# Fitting a nanobody to an Enterobacterales adhesin

A proline, its ring rigid and its backbone nitrogen unable to donate a hydrogen bond, sits in a surface loop of an Enterobacterales adhesin. What should a nanobody place around it? Every structure and binding effect here comes from computer prediction, with nothing measured.

Target sequence, possibly a single domain: MLAGIILPGKKVPNVSTGIISESVAFSTKQLDKKFKHAADFDVTTTRKNGDTIAEYQTAIKSHLDNKTTYEHGTYLLVPESKVFFNPQTNNVVVVDKSGNFVSGWKLDPQTKQYENFINNGTLR

Starting nanobody: QVQLVESGGGLVRTGGSLRLSCAASGSDFAFLIIKWYRQAPGLQREWIATIYAGGTTSYASSVEGRFTGSRENEETVYLYLNNLEPEDTAVYYCEVFDLRVRKSYWGQGTQVTVSS

Predicted structure:
């Protein structure tokens, strides 16, 4: 099955509105680098290996495809990035302008970071 | 538009308990943050509790330990008021903030009266 990949400057008819993960590329290197955040997505092992990195990727895909996850704002350290926020878990996942997974973590709702993100769409 | 119905106020003796409710319709409850406020006669409206979309709560120090907010179903947020004191007498309001449209909606308030 072809993923609904969106290329720069192109309109793509897409009926898979709840399947965000089909347009996101994951690299093992980036998942390895960001594994420190895996516990925020309920990957509770501290052991890092091929199996747990695959578990982490699956957890990120589950976040992206969750019905309450929606696109809101930009991560300022990654120009033109998109942020996929779930208000039930307070998790965010950041995808760069080329569609690559960058990072994700859990926001603390009692912080100024959360308020600024919610109100202004600016994640720092 | 979100429609709000607050209820559960009333008259209670010191030390008593009440359950306030804030029912929201016309929007997806999963995207709502609910805040509770109260306004005593002659005073400014005071924030007392926030119930976030995922169910996490925070409280003003004046009510922490006595009041508990809860999301018990997909349409209603409750505020349990325990160990009530005459100083808790006020009109209690819920504010519903819709995360996706970034707008607030207010109820008309429910009166809580605590007698000595």
């Amino acid at each position: 099955m072809l993923a609904g990949i969106i290329l720069p400057g192109k309109k793509v008819p897409n009926v898979s509105t709840g399947i965000i993960s089909e347009s996101v590329a994951f690299s093992t290197k980036q998942l390895d680098k960001k594994f420190k955040h895996a516990a925020d997505f309920d990957v509770t092992t501290t052991r890092k290996n091929g199996d747990t990195i695959a578990e982490y990727q699956t957890a990120i895909k589950s976040h992206l495809d969750n019905k309450t996850t929606y696109e809101h704002g930009t991560y300022l350290l990654v120009p033109e990035s998109k942020v996929f926020f779930n208000p039930q878990t307070n998790n965010v996942v950041v995808v760069d302008k080329s569609g690559n997974f960058v990072s994700g973590w859990k926001l603390d709702p009692q912080t100024k970071q959360y308020e600024n993100f919610i109100n202004n769409g600016t994640l720092r | 538009q979100v429609q709000l119905v607050e209820s559960g106020g009333g008259l209670v003796r010191t030390g008593g308990s009440l359950r306030l409710s804030c029912a929201a319709s016309g929007s997806d409850f999963a995207f709502l943050i609910i805040k509770w406020y109260r306004q005593a006669p002659g005073l400014q409206r005071e924030w007392i509790a926030t119930i976030y979309a995922g169910g996490t709560t925070s409280y003003a120090s004046s009510v922490e330990g006595r009041f508990t907010g809860s999301r018990e179903n997909e349409e209603t947020v409750y505020l349990y008021l325990n160990n009530l004191e005459p100083e808790d007498t006020a009109v209690y309001y819920c504010e519903v903030f819709d995360l996706r449209v970034r707008k607030s909606y207010w109820g008309q308030g429910t009166q809580v009266t605590v007698s000595s």

Numbering is sequential along each chain, with no antibody scheme. The proline is the target's P87. Around it lie loop residues T68, Q88, P109 and Q110, strand residues Y70 and H72, and helix residues Y114, I118 and N119. The binder meets them with CDR1 (around position 31), CDR2 (52–58) and CDR3 (97–102). Each candidate edits the running best, and its edits carry forward only if it comes out ahead.

## 1. What follows from Y52W + G54V + L99V?

The candidate underperforms in silico. Binder Y52 hydrogen-bonds to the backbone of target P109; tryptophan still rests against P109 and Y114 but, lacking the hydroxyl, loses that bond. V54 keeps glycine's backbone bond to target P87 and adds contact with Q88 and T89. V99 leaves leucine's partners, P87 and I118, for packing and a backbone bond with Y70. Binder A30 gains packing on Q88, while R102 loses its bond to target N119. The losses apparently outweigh the gains.

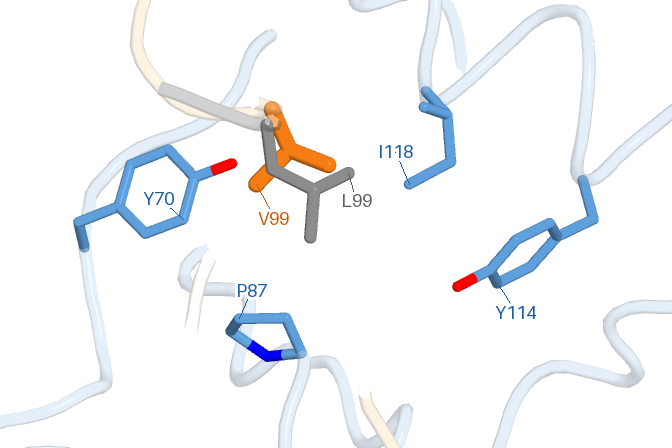
L99V beside Y70, P87, Y114 and I118, with the old side chain gray, the new one orange and target residues blue. Each close-up shows one of several predicted models, with close polar atoms joined by dashes; the text counts only contacts that most of the models share.

## 2. How does G54E + T57D + R102I fare?

It brings a large predicted loss, with no reliable placement on the target. Binder R102 lies against target H72 and N119 and bonds to the N119 backbone, which an isoleucine side chain cannot do. Two acids also enter CDR2, so the cause is unresolved.

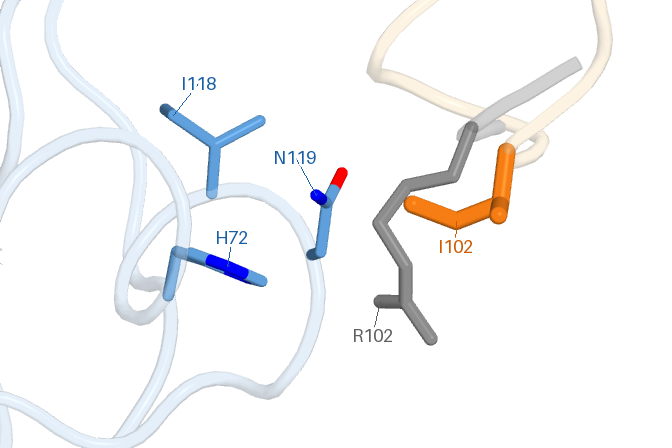
R102I laid onto the earlier pose, near target H72, I118 and N119.

## 3. What about T57Q + R100Y?

This pair is expected to hurt badly, and the docking becomes uncertain. Binder T57 only grazes target Q110, whereas R100 rests on Y70. Arginine can lay its flexible chain and charged tip along an aromatic ring, a fit that tyrosine may not reproduce.

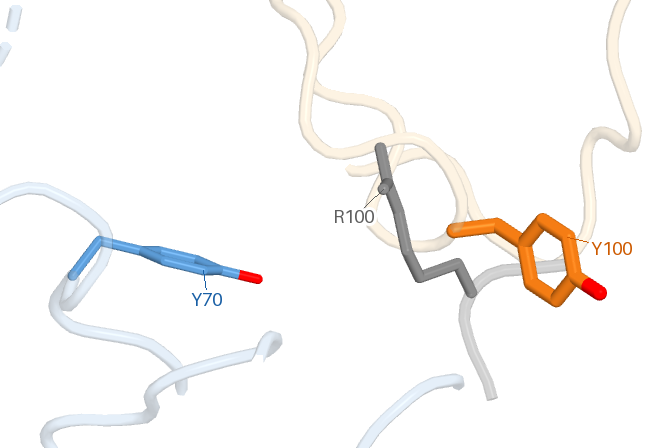
R100Y beside target Y70.

## 4. Where does A30G + I33L + A53L lead?

To a steep predicted loss and no trustworthy complex. Binder A30 and A53 both bond to target Q88 through backbone, and A53 also sits against P87. Glycine might loosen one loop while leucine crowds the other. Binder I33 only brushes target Y114.

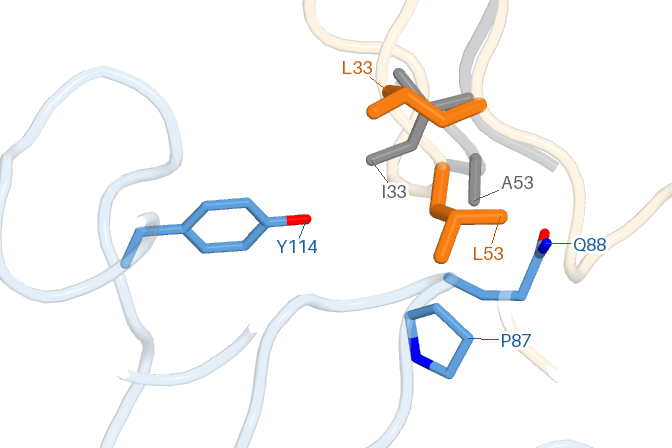
A53L and I33L laid onto the earlier pose, near target P87, Q88 and Y114.

## 5. What does G54F + S58L do?

It is predicted to be strongly deleterious, leaving the binder's position unsettled. Binder G54 bonds backbone to backbone with target P87, and S58 nestles against Q110. Valine at 54 preserved that bond, so glycine is not essential to it, but these two larger groups may not fit.

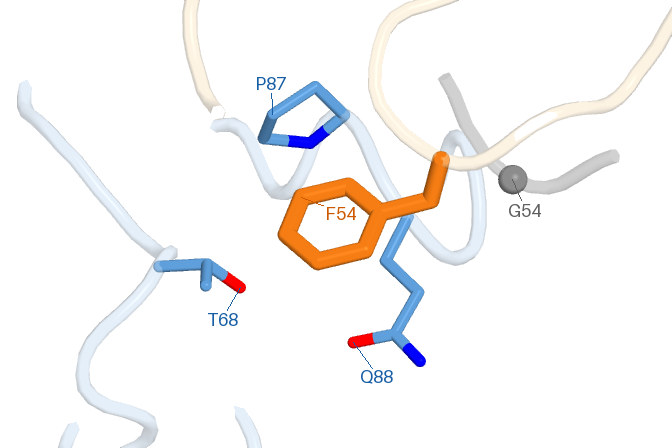
G54F near target T68, P87 and Q88.

## 6. And A30L + R100T?

The candidate underperforms heavily in silico, without a dependable pose. Leucine adds bulk where binder A30 bonds to target Q88, and threonine may be too short to cover Y70 as arginine does.

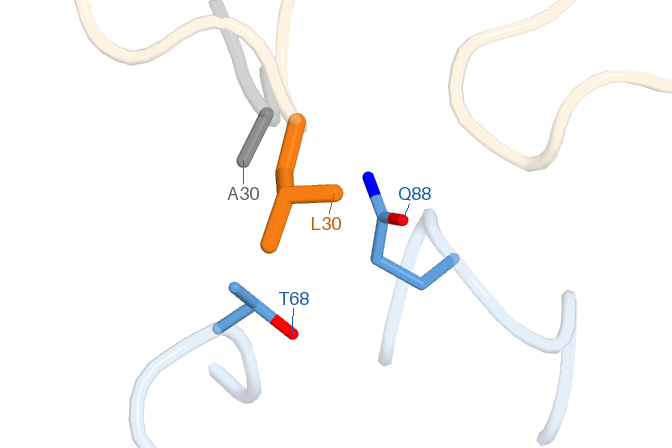
A30L laid onto the earlier pose, near target T68 and Q88.

## 7. What comes of Y52M + A53I + R102Y?

A large predicted loss, with no clear binding arrangement. Methionine removes the ring and hydroxyl facing target P109, isoleucine puts a branched group against P87, and tyrosine replaces the arginine that reaches N119. Any could be responsible.

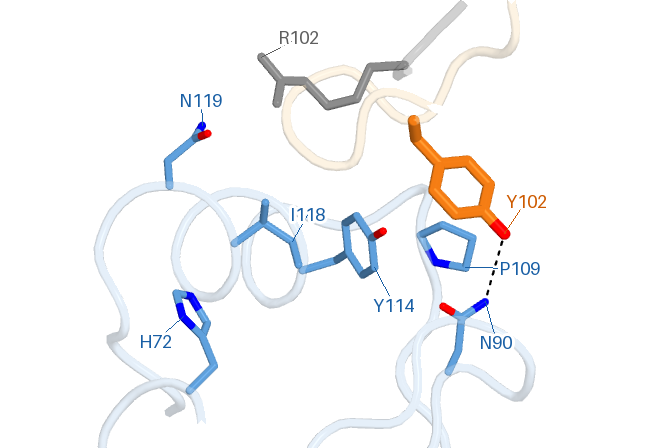
R102Y with target H72, Y114, I118 and N119.

## 8. How does T56S + T57S + F97T compare?

These edits are expected to hurt. Without threonine's methyl group, binder position 56 goes from packing against target P109 to merely brushing it. Position 57 still grazes Q110, and 97 loses its faint touch on I118 and N119. Thinner nonpolar contact is a plausible cause.

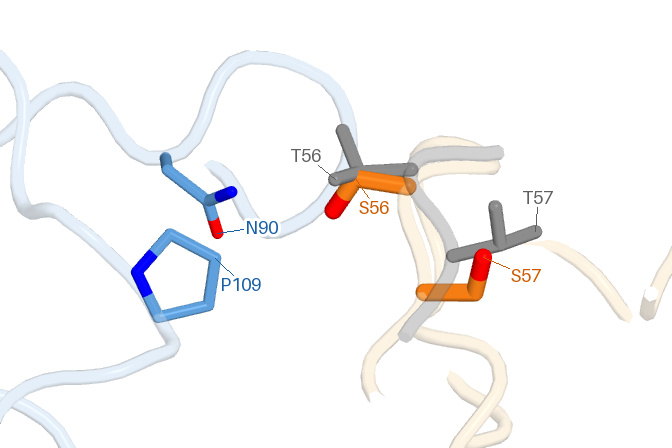
T56S and T57S near target N90 and P109.

## 9. What happens with S58A + R102Q?

The pair outperforms the starting design in silico and becomes the running best. Binder A58 keeps serine's contact with target Q110. Q102 gives up arginine's contacts with H72 and N119 and bonds to the backbone of I118 instead. A shorter, neutral amide may suit this helix, though neither edit is tested alone.

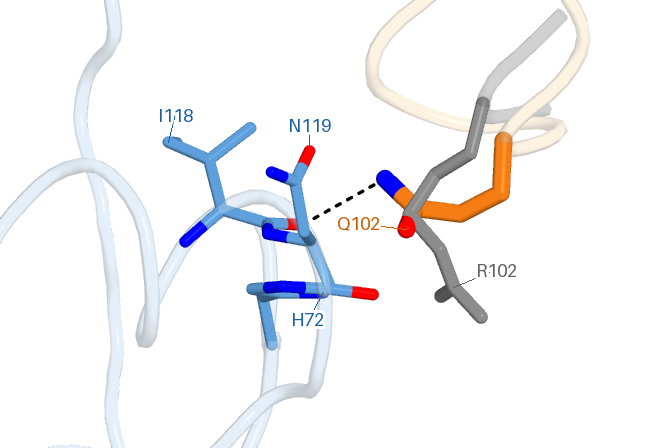
R102Q beside target H72, I118 and N119.

## 10. Where does F31V + A53G leave the design?

It faces a large predicted loss, and no convincing pose emerges. Binder F31 spans target T68, Y70 and P87, probably too wide a patch for valine. Glycine removes A53's methyl beside P87, so both edits take material from around the proline.

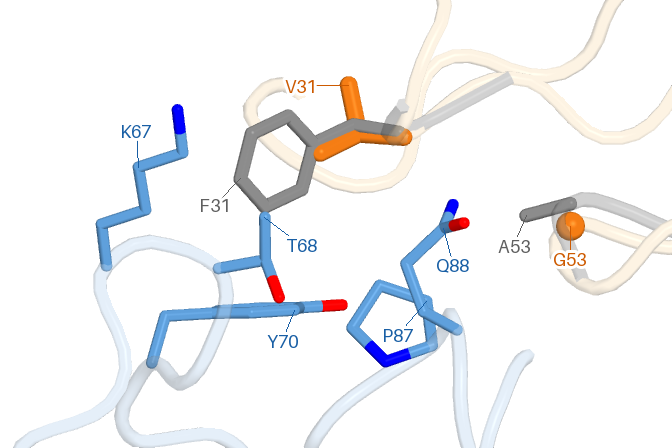
F31V and A53G laid onto the earlier pose, near target T68, Y70, P87 and Q88.

## 11. What of A53L + A58S + F97Y?

The set is predicted to be highly deleterious, with the docking left in doubt. Serine at binder position 58 has already been accommodated beside target Q110, and F97 scarcely reaches I118 and N119. Leucine against P87 is the likeliest suspect, although tyrosine's added hydroxyl could matter.

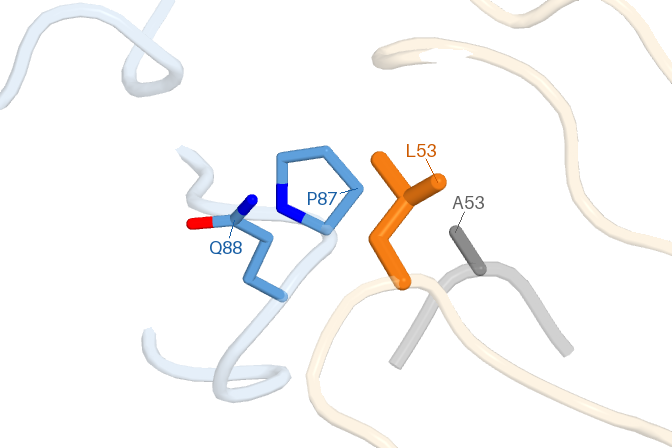
A53L beside target P87 and Q88.

## 12. How does A30Q + L99Y turn out?

It underperforms by a wide margin in silico and finds no settled pose. Binder L99 bridges target P87 and I118, a nonpolar spot that may suit neither the shorter valine nor a long, hydroxyl-tipped ring. Glutamine also enlarges position 30 beside Q88.

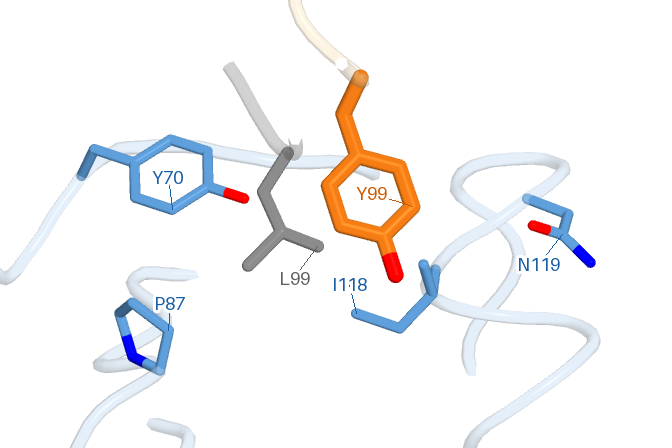
L99Y laid onto the earlier pose, near target Y70, P87, I118 and N119.

## 13. What does R100V + Q102M change?

It is expected to hurt severely, and the binder cannot be placed reliably. Valine lacks arginine's reach over target Y70. Methionine roughly matches glutamine in size but has no amide to donate a bond to the I118 backbone.

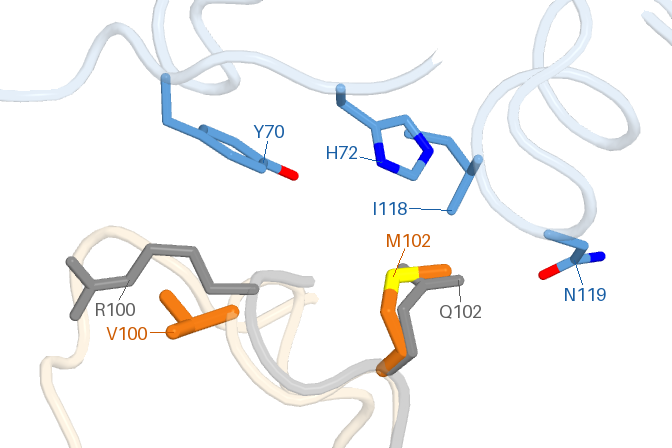
Q102M and R100V near target Y70, H72, I118 and N119.

## 14. And A53H + Q102V?

The result is a sharp predicted loss with no credible pose. Histidine brings a ring to where a methyl meets target P87, and valine removes the amide facing I118. Crowding, a lost bond or both could explain it.

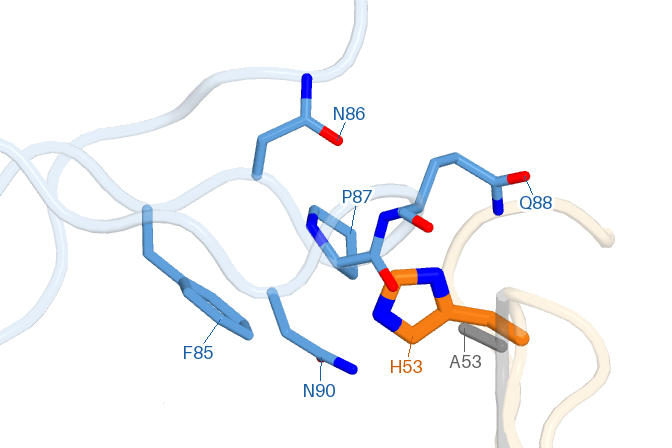
A53H laid onto the earlier pose, near target N86, P87 and Q88.

## 15. What follows from F31K + A58K + R100F?

The candidate falls far behind in silico, and the binder docks differently. Its K31 has no consistent partner, abandoning target T68, Y70 and P87. K58 leaves Q110 and just grazes T74, while F100 moves from Y70 to P87 and I118. That new packing apparently cannot replace what is lost.

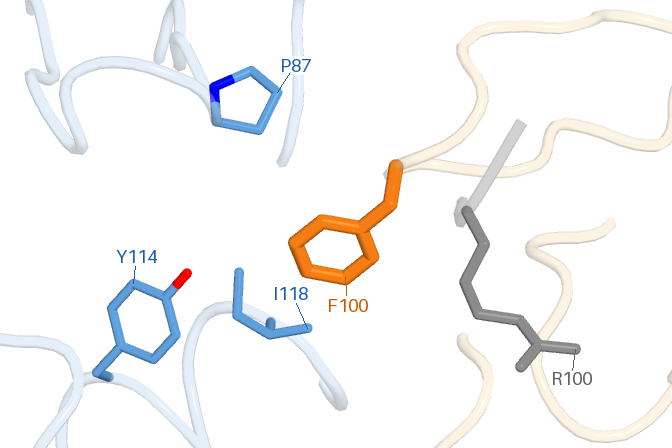
R100F near target P87, Y114 and I118, with the old binder laid onto the new pose.

## 16. How does I34V + T56V + A58S fare?

It yields a predicted gain and becomes the running best. Binder T56 only brushes target P109 in the preceding design, whereas V56 packs against it. Swapping a hydroxyl for a methyl plausibly suits proline's nonpolar ring, consistent with the thinner contact serine makes. Position 58 meets Q110 either way, and 34 has no regular target contact, so its contribution is unexplained.

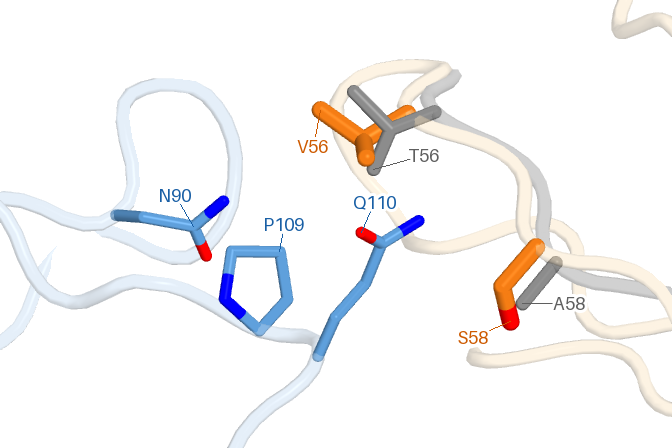
T56V and A58S near target N90, P109 and Q110.

## 17. What about A30F + R100A?

A heavy predicted loss follows, and the pose is uncertain. Phenylalanine may crowd the binder's backbone approach to target Q88, while alanine removes most of the side chain that covers Y70.

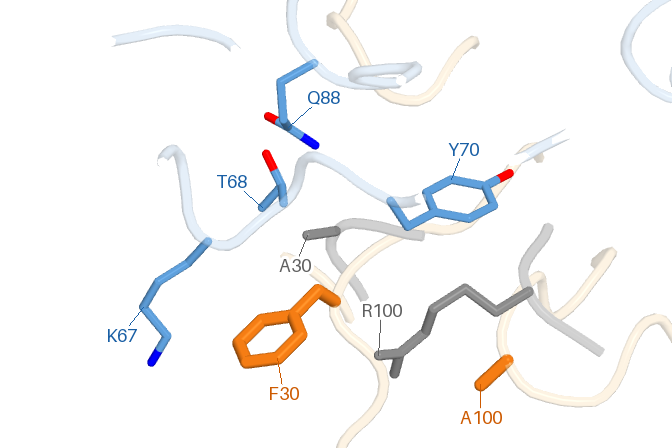
A30F and R100A laid onto the earlier pose, near target T68, Y70 and Q88.

## 18. Where does F31V + Y52W + R100K lead?

These edits are predicted to be strongly deleterious, with no reliable complex. Valine shrinks the group spanning target T68, Y70 and P87, and tryptophan drops the hydroxyl facing P109. Lysine keeps the positive charge beside Y70 but lacks arginine's flat tip; its own effect cannot be separated.

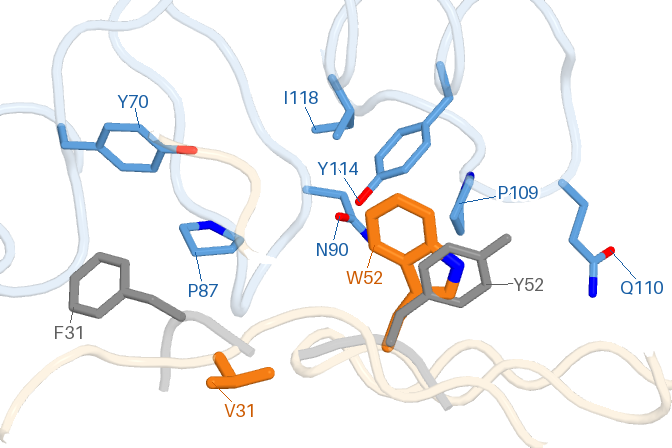
Y52W and F31V laid onto the earlier pose, near target Y70, P87, P109 and Y114.

## What does this target want?

The overall best is candidate 16, which differs from the start by I34V + T56V + R102Q. It far outperforms the start in silico, with a moderately confident interface that also includes a backbone hydrogen bond between binder T57 and target Q110.

Final nanobody: QVQLVESGGGLVRTGGSLRLSCAASGSDFAFLIVKWYRQAPGLQREWIATIYAGGVTSYASSVEGRFTGSRENEETVYLYLNNLEPEDTAVYYCEVFDLRVQKSYWGQGTQVTVSS

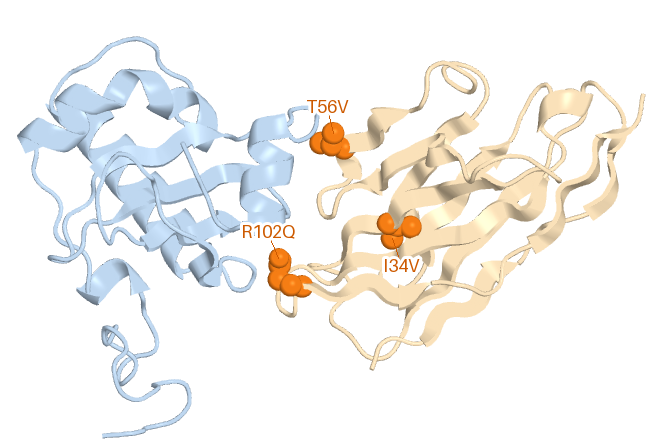
The final complex, target pale blue and binder pale orange, with side chains that differ from the start as orange spheres.

Because every candidate combines edits, individual preferences remain inferences. Around target P87, the predictions favor an aromatic F31 that also covers T68 and Y70, and a nonpolar L99 that reaches I118. They favor small residues at binder A30, A53 and G54, where the backbone bonds to the P87–Q88 loop.

At target P109, they favor the binder's Y52, with both ring and hydroxyl, and a compact nonpolar V56. Beside Q110, serine or alanine serves at position 58. Target Y70 appears to want arginine at binder position 100, and the I118–N119 backbone a flexible hydrogen-bond donor at 102, with glutamine in the best design.

The predictions argue against bulk at 30, 53, 54 or 58, glycine at 30 or 53, replacing F31, Y52, L99 or R100, and a nonpolar or aromatic side chain at 102.